# Designing a minibinder against a leucine rich repeat variant

The target is a leucine rich repeat variant from Microlunatus.

Target sequence: MPYFLGVCGGYDAAGPARLRKVGGVSCISFLSPEQRATLGQVTCELSPEEVRAAHPMPPVTDGTLARIRLLARNPDPLIRAAAASKRQAPAETLDALSRDADLTVRSSVARNESASAEVLRRLAGDPSAQVRGWVAANRACPRELLEKLAGDPDETVRKVVDWAFAWA

Starting binder sequence: SKKIDEMEEKSLEFLAQNGDPDATEALKEAIEEIMSHPDFDEMSDEEIEYLLRDAMAEILMGPVERRERDDDDDDDQ

This is the structural model for those sequences.
Amino acid sequence: MPYFLGVCGGYDAAGPARLRKVGGVSCISFLSPEQRATLGQVTCELSPEEVRAAHPMPPVTDGTLARIRLLARNPDPLIRAAAASKRQAPAETLDALSRDADLTVRSSVARNESASAEVLRRLAGDPSAQVRGWVAANRACPRELLEKLAGDPDETVRKVVDWAFAWA
Amino acid sequence: SKKIDEMEEKSLEFLAQNGDPDATEALKEAIEEIMSHPDFDEMSDEEIEYLLRDAMAEILMGPVERRERDDDDDDDQ
């Protein structure tokens, strides 16, 4: 289950003075830079009563998904890798980023638990041993794919596979 | 929680069998960092497992994008 923030699904967009404190103690200190950026992007102007009424975790909005898609097209590979790291990244976005020219972007897709089995199968054949190693470490990696990676030419990939089997 | 203790024991056992004392120390440091987080007591077992799996994978694959080339384990004393 994803961790919940006890605040409405939006940031107060009327300006800096409208920035409402994000409630909740939860995993805010564990938020990745991309999670903090997503929180700051999704804003709304709410009265105190509306803030109180919106205390369940705010839903993922079309604006959130649109922002992730936009980040995924950024010319800077660090920005694309951040998009690939988001658990809310749309499946088509992860599919596209799995073909990215940048090693870090493809590695970020391989680390993402939301990556589909089809994407993981593609990345298991990646020319980079780092990418293949992250596929083997991914909790979503299908067992038959892990078995194929046990025969990988790279020693580090095989070591990750051995660990993944022992972990289960 | 008990879950992190079980995960730690399994991971240390795996690393001991593969004979890498630097990896064992790195894992202990990673677990201490996870347990020192202010929200640790509120973390689910799934969240703890995710963090520990990610740490183990980084340990096993080594520093690919980092210049982890120094001997910073201790001084000359």

All structures here are computed, and their consequences for binding are predictions that no experiment has tested.

## The surface around target W134, W163 and W167

The first step mutates D to S at position 54, in binder helix 3, and is predicted to strengthen binding. The aspartate forms a salt bridge with target R111 and lies against target W134. Serine keeps only the tryptophan contact, and the binder shifts. A small neutral side chain may suit the spot beside this ring better than a carboxylate, which is costly to shield from water. S54 enters the running best.

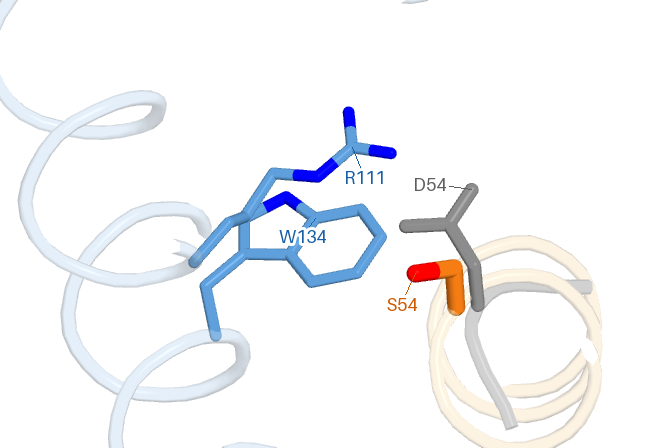
D to S at binder position 54 beside target R111 and W134, with the old side chain gray, the new one orange and target residues blue. Here and below, any dashes link polar atoms that lie close in one sampled model; the text goes by what most predictions agree on, which may be fewer bonds.

Next comes F to I at position 14, in helix 1, which the calculation disfavors. Phenylalanine rests on target D162 and W163, whereas isoleucine meets target W163 and A166. A flat ring probably covers this patch better than a branched chain, and F14 stays.

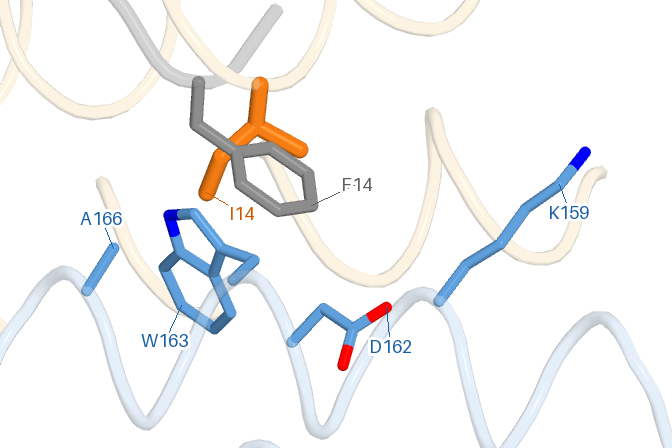
F to I at binder position 14, with target K159, D162, W163 and A166.

Pairing E to Y at position 49 with E to S at position 68, both in helix 3, is predicted to weaken binding. Tyrosine preserves the hydrogen bond and packing with target W167 but loses the salt bridge to target R139, and the binder docks differently. Binder position 68 has no stable contact either way, so the lost charge pair is the likelier cause. Neither mutation is kept.

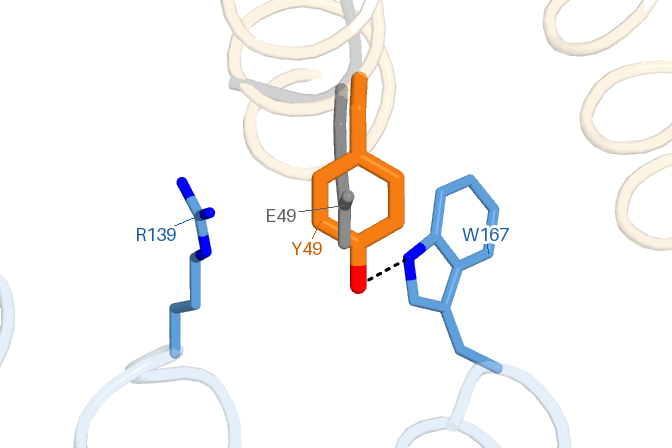
E to Y at binder position 49, with target R139 and W167 and the old binder overlaid on the new pose.

Changing D to E at position 39, in a binder loop, leaves predicted binding about the same. The charge is conserved, and neither side chain holds a contact with the target at this stage. The running best retains D39.

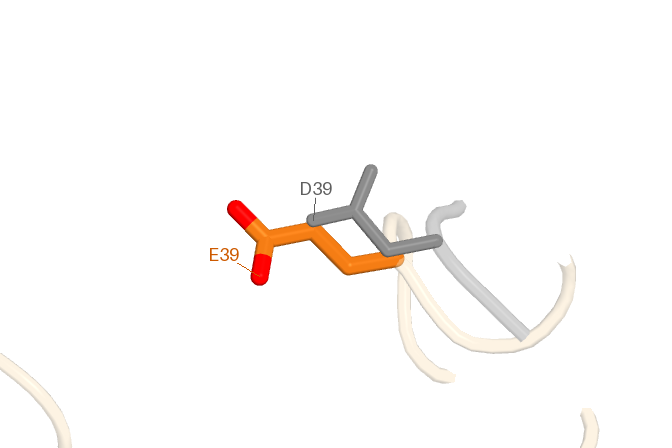
D to E at binder position 39, with the old binder overlaid on the new pose and no target residue near enough to draw.

With K to F at position 10 and E to N at position 47, the design is expected to be a stronger binder. In helix 1, the lysine's hydrogen bond to the backbone of target W167 gives way to phenylalanine packing against target W163, A166 and W167. Binder M7 also reaches target W163. In helix 3, the asparagine grazes target R87, where the glutamate had no regular partner. Covering the tryptophans with a nonpolar ring plausibly explains the gain, although neither mutation is tested alone. Both are carried forward.

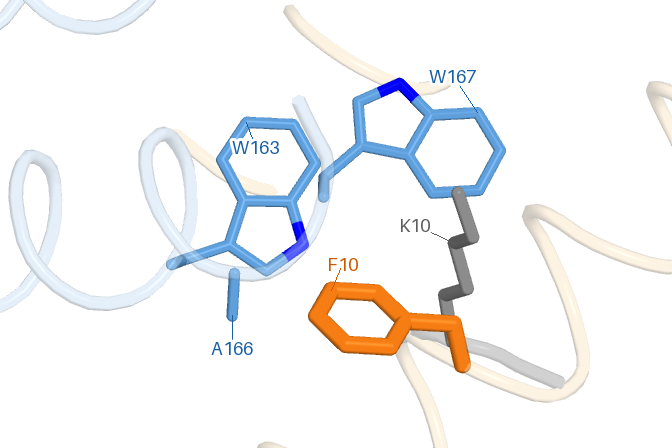
K to F at binder position 10, with target W163, A166 and W167 and the old binder overlaid on the new pose.

## The target's Q35 to L46 stretch and its tryptophans

The following step mutates L to W at position 51 and E to L at position 58, both in helix 3, and the design is more likely to bind, by the model. Binder L51 has no lasting contact, but tryptophan spreads across target L39, V42, T43 and L46 and hydrogen bonds to T43. Binder E58 only brushes the target, while leucine nestles against target Q35, T38, L39 and W134, with a backbone hydrogen bond to Q35.

As the binder shifts, its A23 meets target F30, and its M43 and N47 meet target L46. Together the mutations appear to extend the interface over a largely nonpolar surface. Both join the running best.

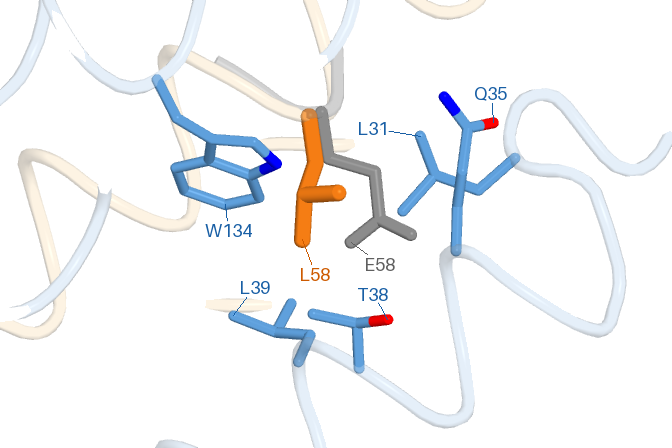
E to L at binder position 58, with target L31, Q35, T38, L39 and W134 and the old binder overlaid on the new pose.

Back in helix 1, S to Q at position 11 is predicted to weaken binding greatly. Both residues hydrogen bond to target W163, and glutamine adds packing against target W163 and W167. However, binder M7 and F10 lose touch with target W163, and binder A55 with target L39. The longer side chain may displace its neighbors, so added contacts need not mean a better fit. S11 stays.

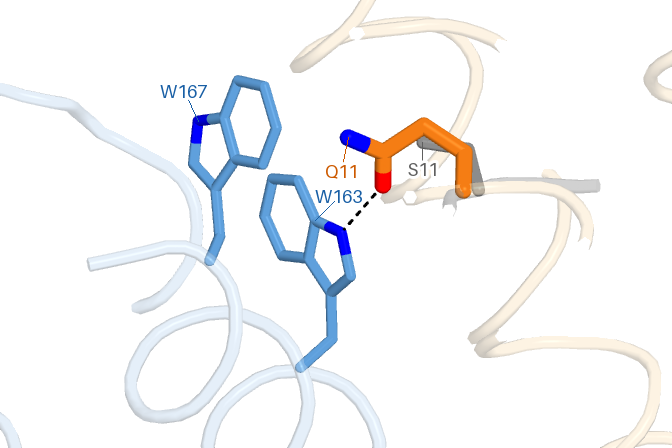
S to Q at binder position 11, with target W163 and W167 and the old binder overlaid on the new pose.

Combining H to L at loop position 37 with L to E at position 58 is strongly disfavored by the calculation. The loop residue loses its contact with target T43. The glutamate forms a salt bridge with target R111 and still touches target W134, but gives up target Q35, T38 and L39 in a different binding pose. The charge pair apparently cannot make up for the lost packing, and both mutations are dropped.

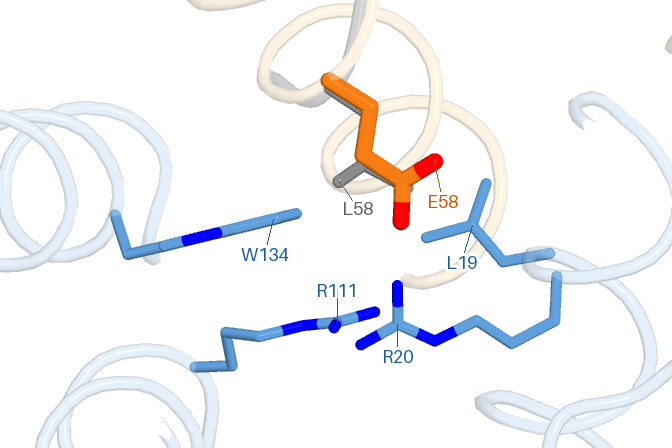
L to E at binder position 58, with target L19, R20, R111 and W134 and the old binder overlaid on the new pose.

When L to E at position 58 comes instead with D to A at position 76, the design is expected to be a much weaker binder. The pose again changes, and the glutamate retains only target W134. Position 76, in the binder's tail, has no persistent contact before or after. Since this step and the previous one share the glutamate, losing binder L58 is probably the main cost in both. The running best is unchanged.

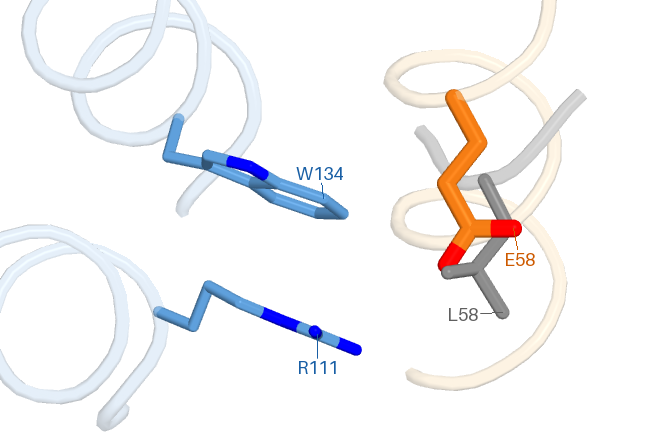
L to E at binder position 58, with target R111 and W134 and the old binder overlaid on the new pose.

Another step joins S to Q at position 11 with P to I at position 63, making the design less likely to bind, by the model. Glutamine keeps the hydrogen bond to target W163, but binder M7 and F10 again leave that ring, and F10 also leaves target W167. In helix 3, isoleucine keeps the proline's contact with target F30 and adds target T156. The setback is smaller than with glutamine alone, so isoleucine may partly compensate. Neither is adopted.

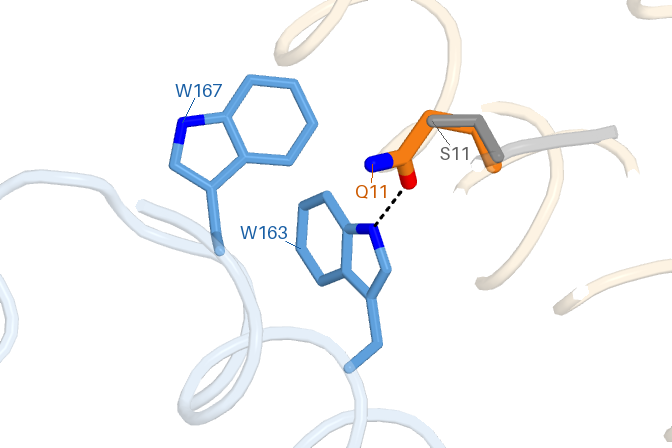
S to Q at binder position 11 beside target W163 and W167, with the old binder superimposed on the new pose.

## Binder helices 2 and 3

In helix 2, E to D at position 29 together with E to A at position 32 is predicted to weaken binding. Neither glutamate engages the target consistently, nor does the alanine. The aspartate touches target S26 and C27 and hydrogen bonds to the C27 backbone, while binder A55 loses target L39. These contacts do not clearly explain the result, and both glutamates remain.

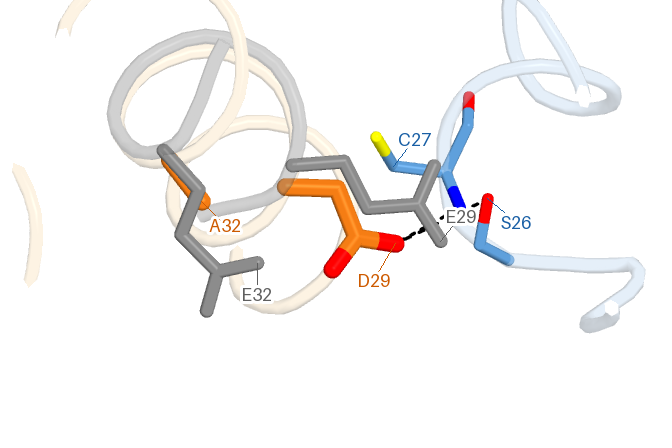
E to D at binder position 29 and E to A at position 32, with target S26 and C27 and the old binder overlaid on the new pose.

After A to L at position 30 and E to R at position 49, the design is far less likely to bind, by the model. Leucine leans on target L31 and L39, where alanine only skims L39. Arginine removes the salt bridge to target R139, and binder R53 loses its hydrogen bond to the backbone of target A137. As with the earlier tyrosine, losing the acid at position 49 may matter, though the bulkier leucine could also contribute. The pair is discarded.

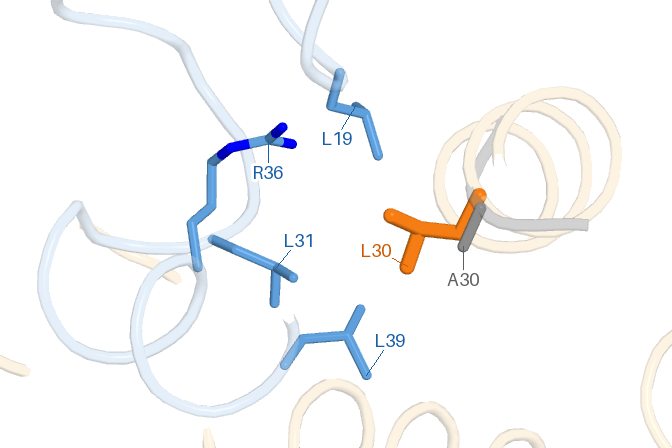
A to L at binder position 30, with target L19, L31, R36 and L39.

Mutating L to V at position 52, in helix 3, makes little difference to predicted binding. Both side chains are nonpolar, and neither sits steadily on the target. The running best keeps L52.

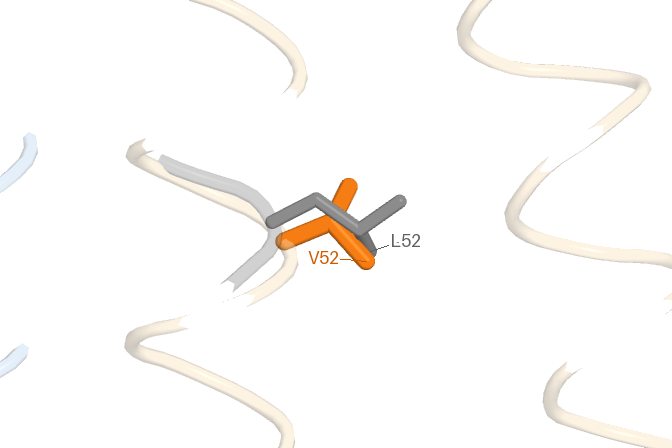
L to V at binder position 52, with no target residue near enough to draw.

Further along helix 3, A to S at position 57 with I to A at position 59 is predicted to weaken binding sharply. Serine still touches target W134, but brings a hydroxyl to a nonpolar contact. Trimming the isoleucine removes its contact with target F30, which binder A23 and A26 also lose. Uncovering that ring may be costly, although the two effects cannot be separated. Neither mutation is retained.

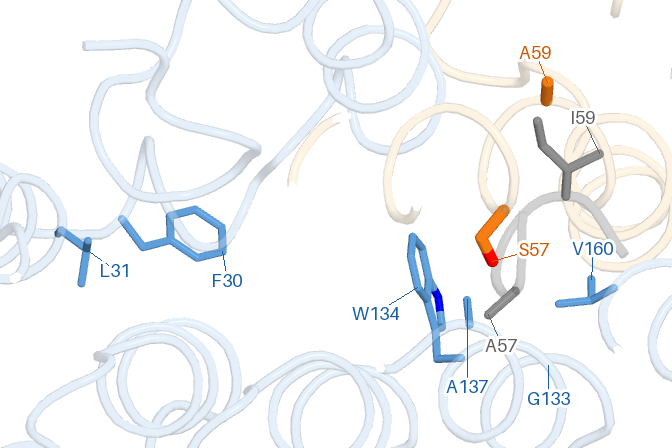
A to S at binder position 57 and I to A at position 59, with target F30, L31, G133, W134, A137 and V160.

The pairing of E to R at position 46 and R to K at position 53 is heavily disfavored by the calculation. Binder E46 lightly touches target R139; arginine there bridges to target E113 but puts a positive charge near R139. At position 53, lysine keeps target W163 while losing target R139 and the hydrogen bond to the target's A137 backbone. Charge repulsion and the loss of arginine's flat, hydrogen-bonding tip may both contribute. The running best stands.

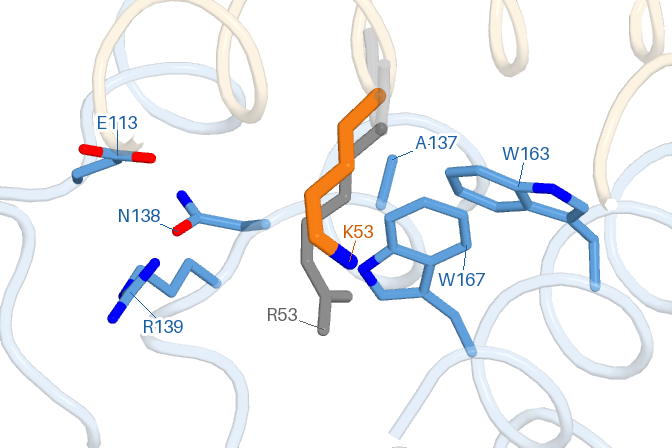
R to K at binder position 53, with target E113, A137, N138, R139, W163 and W167.

## The whole interface

The best design overall carries F10, N47, W51, S54 and L58, and is expected to be a far stronger binder than the starting one, with a confidently modelled interface.

Final binder sequence: SKKIDEMEEFSLEFLAQNGDPDATEALKEAIEEIMSHPDFDEMSDENIEYWLRSAMALILMGPVERRERDDDDDDDQ

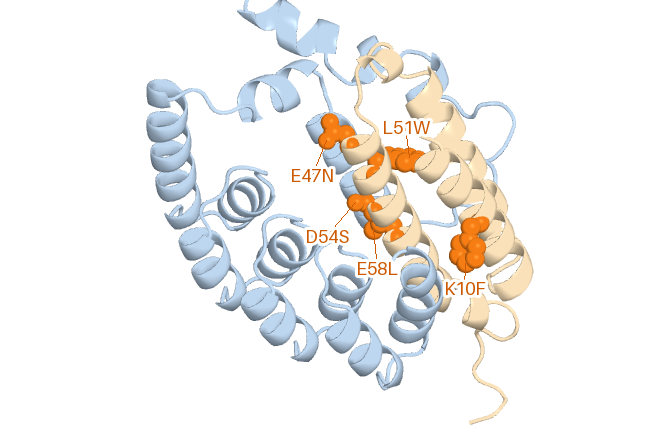
The final complex, with the target pale blue, the binder pale orange and side chains that differ from the start as orange spheres.

The predictions favor broad nonpolar coverage of this target. Aromatic residues at binder positions 10 and 14 suit the patch around target W163. A large aromatic at binder position 51, together with leucine at 58, covers the target's Q35 to L46 stretch, while binder I59 helps cover target F30. Small side chains appear preferable at binder position 11, beside target W163, and at 54 and 57, beside target W134.

Among polar residues, the favored designs keep an acid at binder position 49 for target R139, and arginine at 53 for the backbone of target A137. The calculations argue against acids at binder positions 54 and 58, even with a salt bridge to target R111, against glutamine at 11, and possibly against a positive charge at 46. The preferences at 11, 14 and 54 rest on single mutations; the others are inferred from pairs and are less certain.